# Mutating a minibinder against a sigma-70 region 4 protein

The target is a bacterial RNA polymerase sigma-70 region 4 domain-containing protein.

Target sequence: MLDNDMLTLKEKHEYEAEIEQLKERLRIMSANHSDVKSKYSRLRVRYDEMITTRTDSARELIKRRFNGEKMRLQEIANKSGLSYFTVRKLSSELVA

Starting binder sequence: SIEKILRKIKHAKQNIEDAFEHMGDQLKEAKSDKEKEEIILLFKDELADLKEDYGKDIFDIAIKKILN

Predicted structure:
Amino acid sequence: MLDNDMLTLKEKHEYEAEIEQLKERLRIMSANHSDVKSKYSRLRVRYDEMITTRTDSARELIKRRFNGEKMRLQEIANKSGLSYFTVRKLSSELVA
Amino acid sequence: SIEKILRKIKHAKQNIEDAFEHMGDQLKEAKSDKEKEEIILLFKDELADLKEDYGKDIFDIAIKKILN
């Protein structure tokens, strides 16, 4: 709320117009923020599905390796699309 | 069960061997003494992780099998 004891009528209208313009920009930004959150959520789901698929592939290769197939962990990482250290950690988890 | 323990030792041995091979591969690509030192520190950290994951007793047995 503007105190108009010190302002001209023109200045008051100019400030009020600027305030309304900022309110409209805020409404647009809020809608855009909701849209970005939705896009991020969908991207996160696709990422989680990809990671689940790669992890399952690596686990199958790790089981084959423990059952006698000669395969280095780096080779499993290359085939599954996971890092060497992720595959090593999965290998330890499957035994433990 | 004894079968589970023997399986864990076999798996620990395989993973320790891979850690040695991974370090060797990284050292082949190293371009400086500083980079080589970092690779060796990463390897020591990896062995510590493996020891924590399998436990001291299984880890020590697996190491002995690699050395002998």
């Amino acid at each position: 709320m503007l105190d108009n004891d010190m302002l001209t009528l023109k200045e008051k209208h100019e400030y009020e117009a600027e305030i309304e313009q900022l309110k409209e920009r805020l409404r647009i930004m809020s809608a855009n923020h909701s849209d970005v959150k939705s896009k991020y959520s969908r991207l996160r789901v696709r990422y989680d599905e990809m990671i689940t698929t790669r992890t399952d592939s690596a686990r199958e290769l790790i089981k084959r390796r423990f059952n006698g197939e000669k395969m280095r962990l780096q080779e499993i990482a290359n085939k599954s699309g996971l890092s060497y250290f992720t595959v090593r950690k999965l290998s330890s988890e499957l035994v433990a | 069960s004894i079968e589970k323990i023997l399986r864990k030792i076999k798996h620990a041995k395989q993973n320790i061997e891979d850690a040695f091979e991974h370090m060797g591969d990284q050292l082949k690509e190293a371009k400086s003494d500083k980079e080589k030192e970092e690779i060796i520190l990463l390897f020591k950290d990896e062995l510590a992780d493996l020891k924590e994951d399998y436990g001291k007793d299984i880890f020590d047995i697996a190491i002995k099998k690699i050395l002998n």

Every structure and every verdict on binding here comes from computer prediction, not measurement.

## His11Ile + Glu21Asp + His22Asp

How do these three mutations in the binder's first helix compare with the starting design?

The mutant ranks worse and is dropped. In the parent sequence, His11 rests against target Phe66 and Val95, Glu21 forms a salt bridge with target Arg72, and His22 lies against target Tyr84. The mutant cannot be placed reliably, and no single mutation can be blamed.

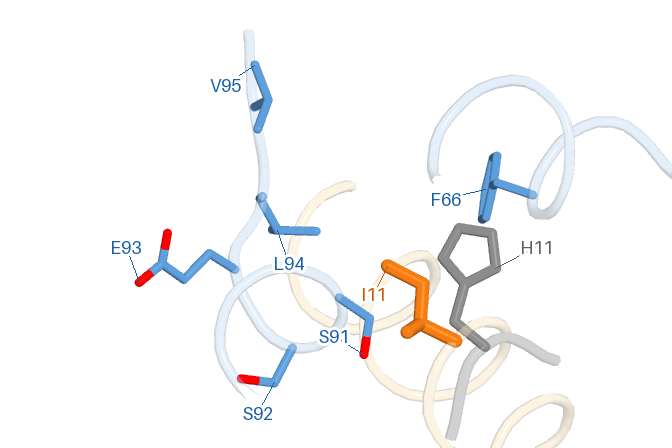
His11Ile near target Phe66 and Val95, with the old side chain gray, the new one orange and target residues blue. Each close-up shows one of several predicted models, with close polar atoms joined by dashes; the text counts only contacts that most of the models share.

## Gln14Met

What happens when this first-helix glutamine becomes methionine?

The ranking is essentially unchanged, so the parent sequence stays. Met14 keeps the backbone hydrogen bond to target Arg65 and adds packing against Arg65 and Phe66. The extra contact brings no clear benefit here.

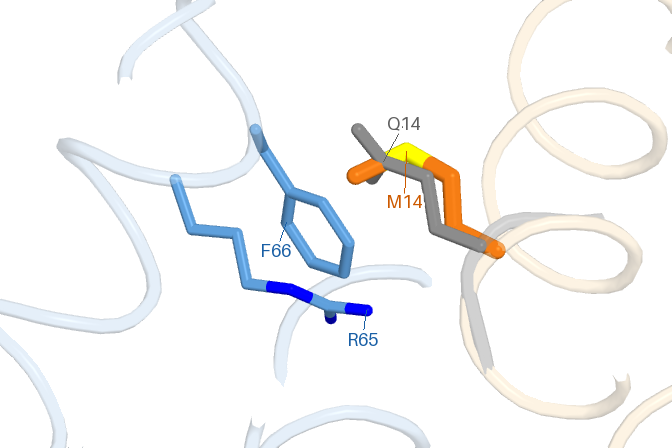
Gln14Met beside target Arg65 and Phe66.

## Arg7Ala + His11Leu + Glu46Thr

What comes of changing two residues in the first helix and one in the second?

The modelled interface improves greatly, and this mutant becomes the parent sequence. Arg7 had no stable contact, whereas Ala7 touches target Val95. Leu11 keeps histidine's contacts with target Phe66 and Val95 and adds Ser92. Thr46 hydrogen-bonds to and packs against target Arg88, giving up glutamate's salt bridge there and its contacts with Tyr84.

Elsewhere, binder Lys10 meets target Phe66, binder Asp18 and Asp49 gain salt bridges to target Arg72 and Lys89 respectively, and binder Tyr54 leaves target Val95. Nonpolar side chains plausibly suit the Phe66 and Val95 patch, but the credit belongs to the three mutations together.

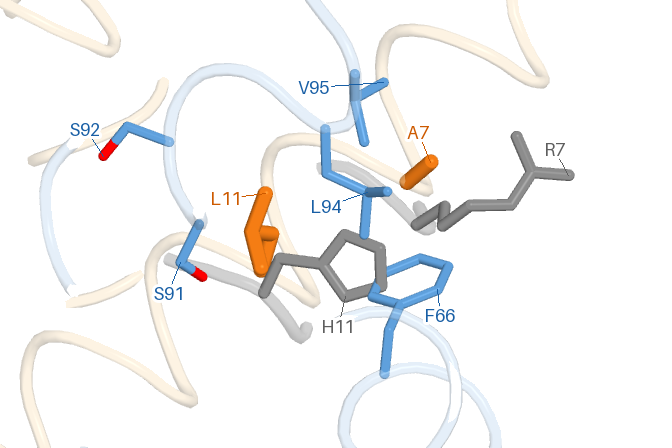
His11Leu and Arg7Ala near target Phe66, Ser92 and Val95.

## Asn15Asp

How does a negative charge fare at position 15 of the first helix?

It ranks far worse and is discarded. The binder's Asn15 hydrogen-bonds to target Arg65 and Ser91, while the mutant has no dependable binding pose. An aspartate near an arginine looks chemically reasonable, so the contacts do not explain the result.

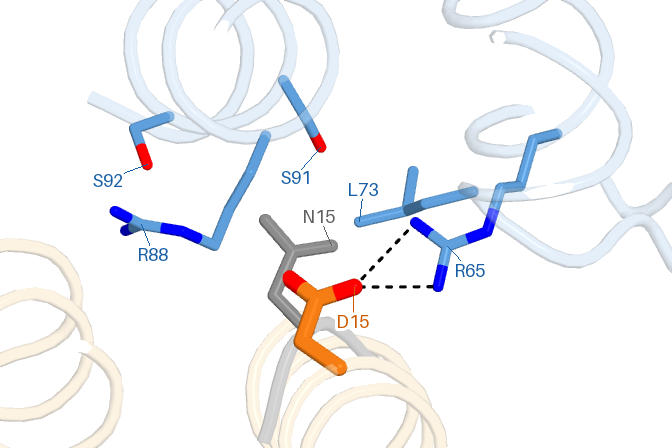
Asn15Asp near target Arg65 and Ser91.

## Lys4Arg

Does it matter which basic residue sits near the start of the first helix?

Arginine ranks better and is carried forward. Lys4 lies against target Val95, whereas Arg4 hydrogen-bonds to the backbone of target Ala96. Its broad guanidinium group may be better placed to hold the end of the target chain.

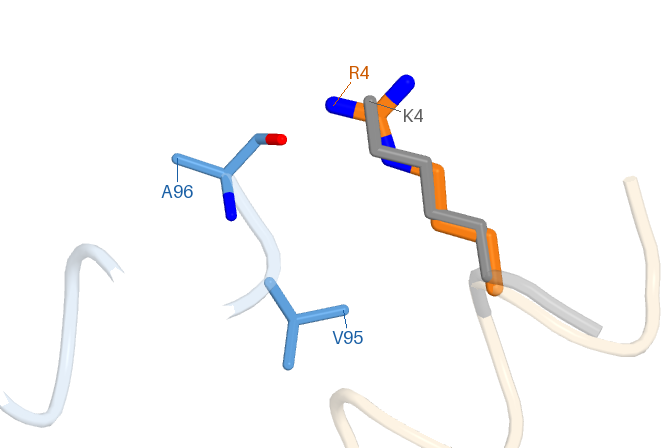
Lys4Arg beside target Val95 and Ala96.

## Thr46Glu + Asp49Glu + Tyr54Phe

What do these three mutations do along the second helix?

The modelled interface deteriorates, and the parent sequence stands. Glu46 regains its salt bridge to target Arg88 and its contacts with Tyr84. Glu49 pairs with target Arg88 but loses Lys89, while Phe54 touches target Ser92 as tyrosine did. Binder Asp18 also loses its salt bridge to target Arg72, and binder Asp53 its hydrogen bond to target Ser92. These losses may outweigh the gains.

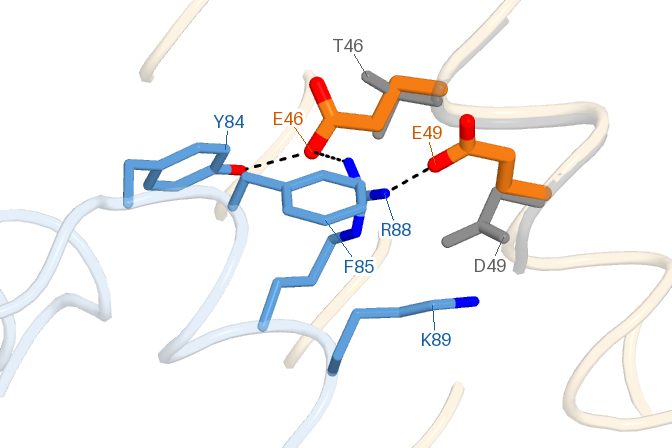
Thr46Glu and Asp49Glu near target Tyr84, Arg88 and Lys89.

## Tyr54Arg

What if arginine replaces this second-helix tyrosine?

The mutant ranks far worse and is set aside. Tyr54 rests on target Ser92, but with Arg54 no convincing complex emerges. A flexible, positive side chain may be a poor substitute for a ring on a target face already carrying Arg88 and Lys89.

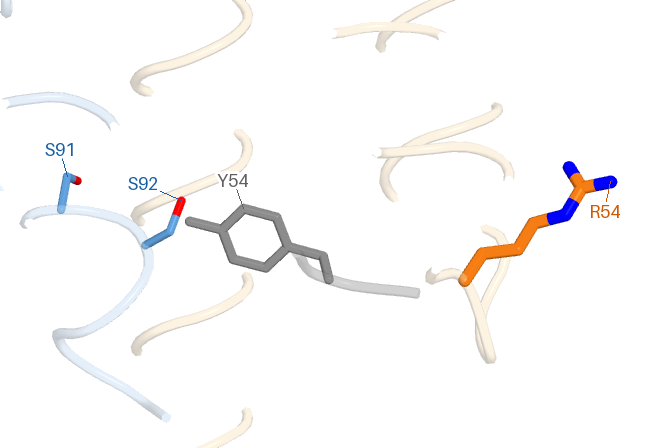
Tyr54Arg laid onto the parent's pose, near target Ser91 and Ser92.

## Leu11Ala

What is the effect of trimming position 11 to a methyl group?

The ranking becomes far worse, so leucine stays. Binder Leu11 packs against target Phe66 and Val95, and the alanine mutant has no trustworthy pose. This patch probably needs enough nonpolar bulk to cover it.

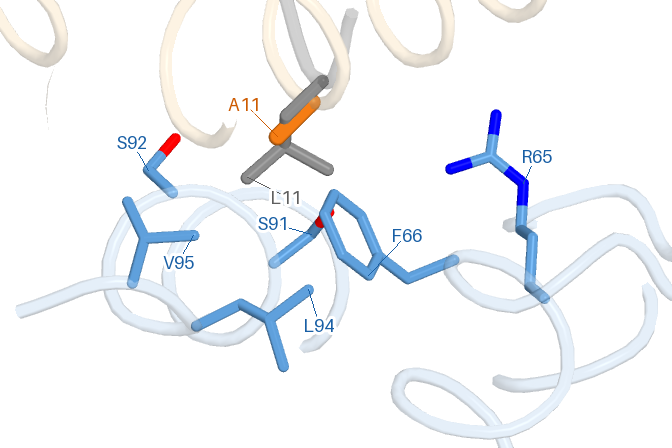
Leu11Ala near target Phe66 and Val95.

## Asp49Glu

How does lengthening this second-helix acid fare on its own?

The modelled interface deteriorates sharply, and the mutation is rejected. Asp49 forms salt bridges with target Arg88 and Lys89, but Glu49 keeps only Arg88. Binder Leu50 also loses contact with target Arg88, though binder Asp18 gains a hydrogen bond to target Tyr84. The charge is unchanged, so the longer reach is the likely problem.

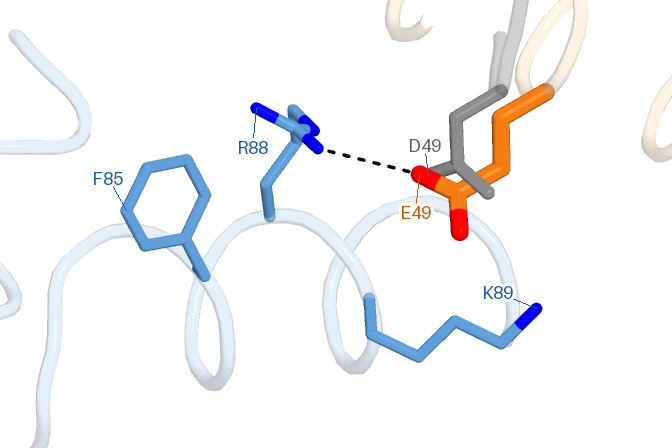
Asp49Glu beside target Arg88 and Lys89.

## Asp49Gly

What follows from removing that side chain altogether?

This mutant ranks far worse and is not kept. Its pose is uncertain, and glycine has no carboxylate to offer target Arg88 and Lys89. Glycine's flexibility may also unsettle the binder's helix.

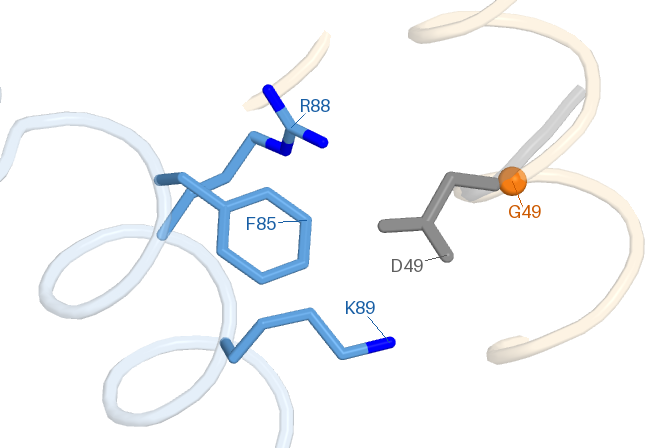
Asp49Gly laid onto the parent's pose, near target Arg88 and Lys89.

## Asp49Ala

And what of alanine, which favors helices, at the same position?

It also ranks far worse, leaving Asp49 in place. Again no reliable pose is found, so helix flexibility alone seems an unlikely explanation. Together, the three substitutions suggest that target Arg88 and Lys89 call for both aspartate's charge and its short length.

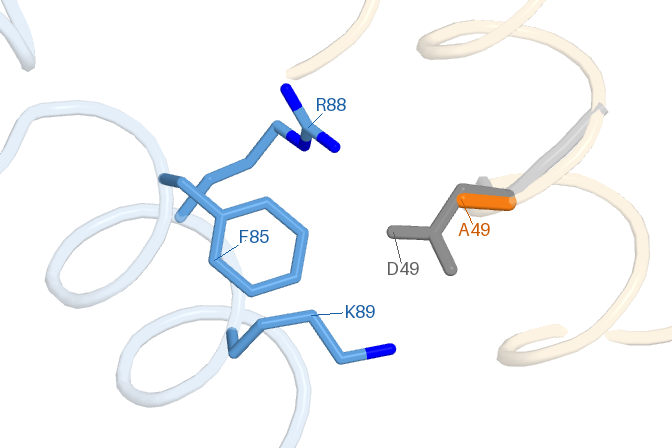
Asp49Ala laid onto the parent's pose, near target Arg88 and Lys89.

## Arg4Gln + Asp18Glu + Tyr54Ile

How does the binder respond to these mutations across both helices?

The modelled interface deteriorates greatly, and all three are dropped. In the parent sequence, Arg4 hydrogen-bonds to the backbone of target Ala96, and Tyr54 touches target Ser92. Binder Asp18 pairs with target Arg72, and both packs against Leu73 and hydrogen-bonds to its backbone. The mutant cannot be positioned with confidence, and the effects cannot be separated.

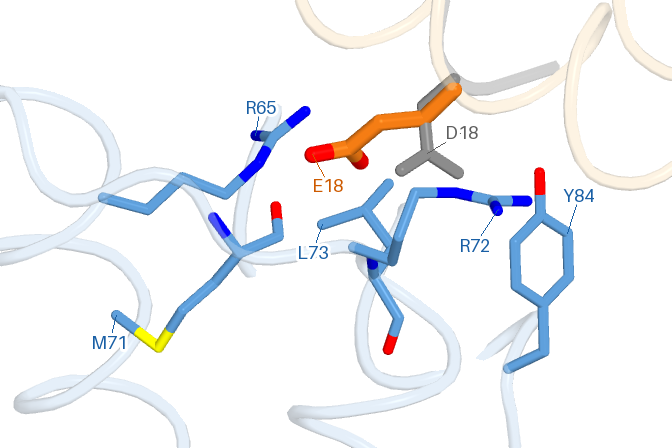
Asp18Glu laid onto the parent's pose, near target Arg65, Arg72 and Leu73.

## Gln14Met

What does methionine do now that the parent sequence carries Arg4, Ala7, Leu11 and Thr46?

This time it ranks better and is adopted. As before, Met14 retains the backbone hydrogen bond to target Arg65 and adds packing against Arg65 and Phe66. Those contacts do not explain the different outcome. Perhaps methionine helps only once nearby binder residues, such as Leu11, offer a more continuous nonpolar surface.

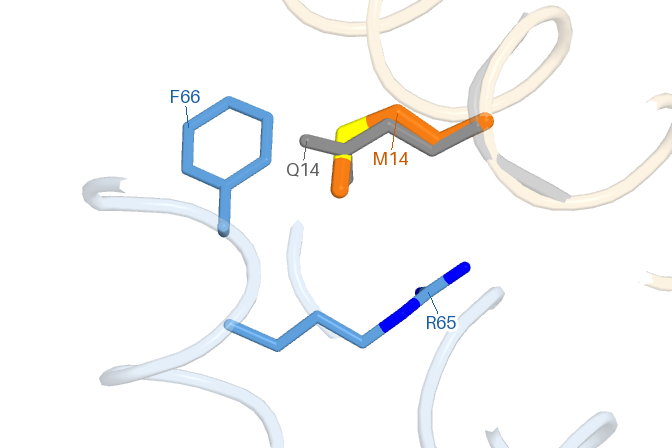
Gln14Met next to target Arg65 and Phe66.

## His22Tyr

How does a larger ring fare at position 22 of the first helix?

The ranking holds about level, and histidine stays. Both side chains lie against target Tyr84, and tyrosine finds no new partner. This site appears to accept either ring.

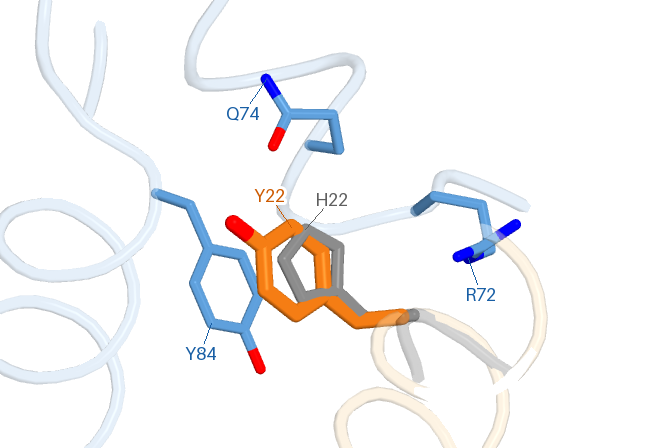
His22Tyr beside target Tyr84.

## Asn15Asp

What does this aspartate do with Arg4 and Met14 now present?

The modelled interface improves, and the mutant becomes the parent sequence. Asp15 turns the hydrogen bond with target Arg65 into a salt bridge and keeps the hydrogen bond to Ser91. Binder Arg4, Leu11 and Asp53 gain packing against target Val95, Leu94 and Lys89 respectively. Meanwhile, binder Asp18 and Asp49 lose their respective salt bridges to target Arg65 and Lys89, and binder Asp53 loses its hydrogen bond to target Ser92.

The same mutation ranked far worse earlier. Arg4 and Met14 may steady the pose enough for the new charge pair to pay off, though the contacts do not establish this.

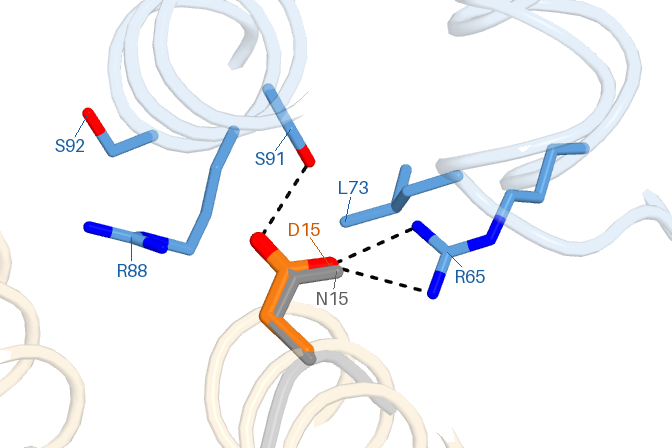
Asn15Asp between target Arg65 and Ser91.

## Tyr54Trp

What happens with a bigger aromatic side chain at position 54?

The mutant ranks far worse, so tyrosine remains. Trp54 keeps target Ser92 and reaches Val95. Binder Leu11 also gains target Val95, and binder Asp18 regains its salt bridge to target Arg65. However, binder Arg4 and Ala7 lose target Val95, and binder Lys10 loses a hydrogen bond to the backbone of target Phe66. The bulky ring may disturb the seating of the first helix.

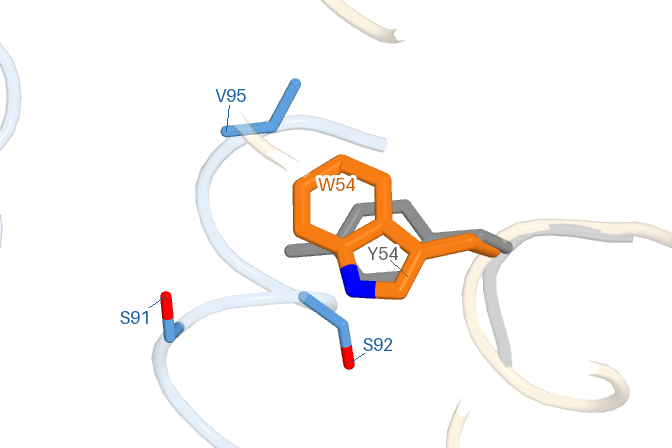
Tyr54Trp near target Ser92 and Val95.

## Leu50Trp

How does tryptophan fare in place of this second-helix leucine?

It ranks worse and is not retained. Leu50 packs against target Arg88, and Trp50 adds contact with Leu73 and a hydrogen bond to the Arg88 backbone. Binder Asp53 regains its hydrogen bond to target Ser92, while binder Glu21 stops packing against target Arg72. The contacts do not readily explain the decline, although crowding is possible.

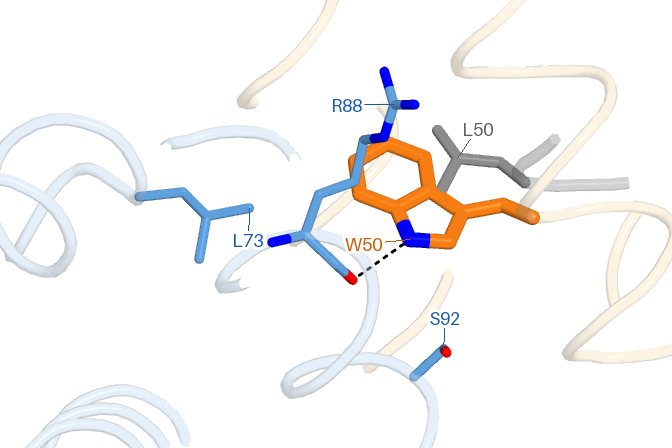
Leu50Trp near target Leu73 and Arg88.

## The resulting design

The best design carries Lys4Arg + Arg7Ala + His11Leu + Gln14Met + Asn15Asp + Glu46Thr. It ranks far better than the start, with a confidently predicted interface.

Final binder sequence: SIERILAKIKLAKMDIEDAFEHMGDQLKEAKSDKEKEEIILLFKDTLADLKEDYGKDIFDIAIKKILN

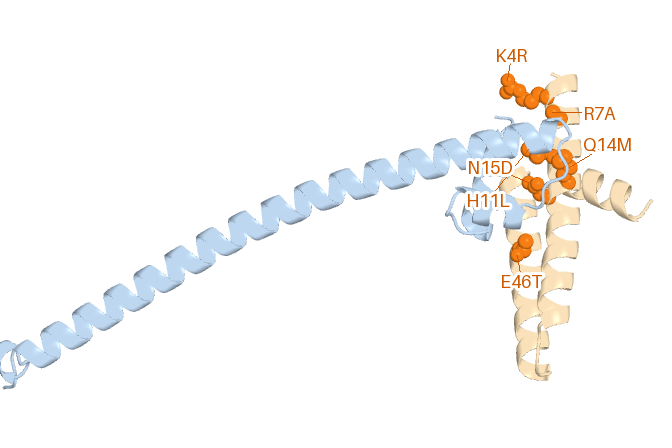
The final complex, with the target pale blue, the binder pale orange and side chains that differ from the start as orange spheres.

## What this target wants from a binder

The predictions favor nonpolar cover for target Phe66, Leu94 and Val95, supplied by binder Ala7, Leu11 and Met14. Position 11 appears to need more bulk than alanine. Nearby, arginine is preferred to lysine at binder position 4, where it reaches the backbone of target Ala96.

The target's basic residues are met by acids: binder Asp15 at Arg65, binder Asp18, Glu21 and Asp25 at Arg72, binder Asp49 at Arg88, and binder Asp53 at Lys89. Position 49 is especially strict, preferring aspartate to glutamate, alanine and glycine. Binder Thr46 and Leu50 complete the contact with target Arg88, and either histidine or tyrosine at position 22 suits target Tyr84.

The predictions argue against tryptophan at binder positions 50 and 54, and against arginine at 54, where tyrosine remains the favored choice. They favor Met14 and Asp15 only in the later parent sequences, so each is best judged together with the residues around it.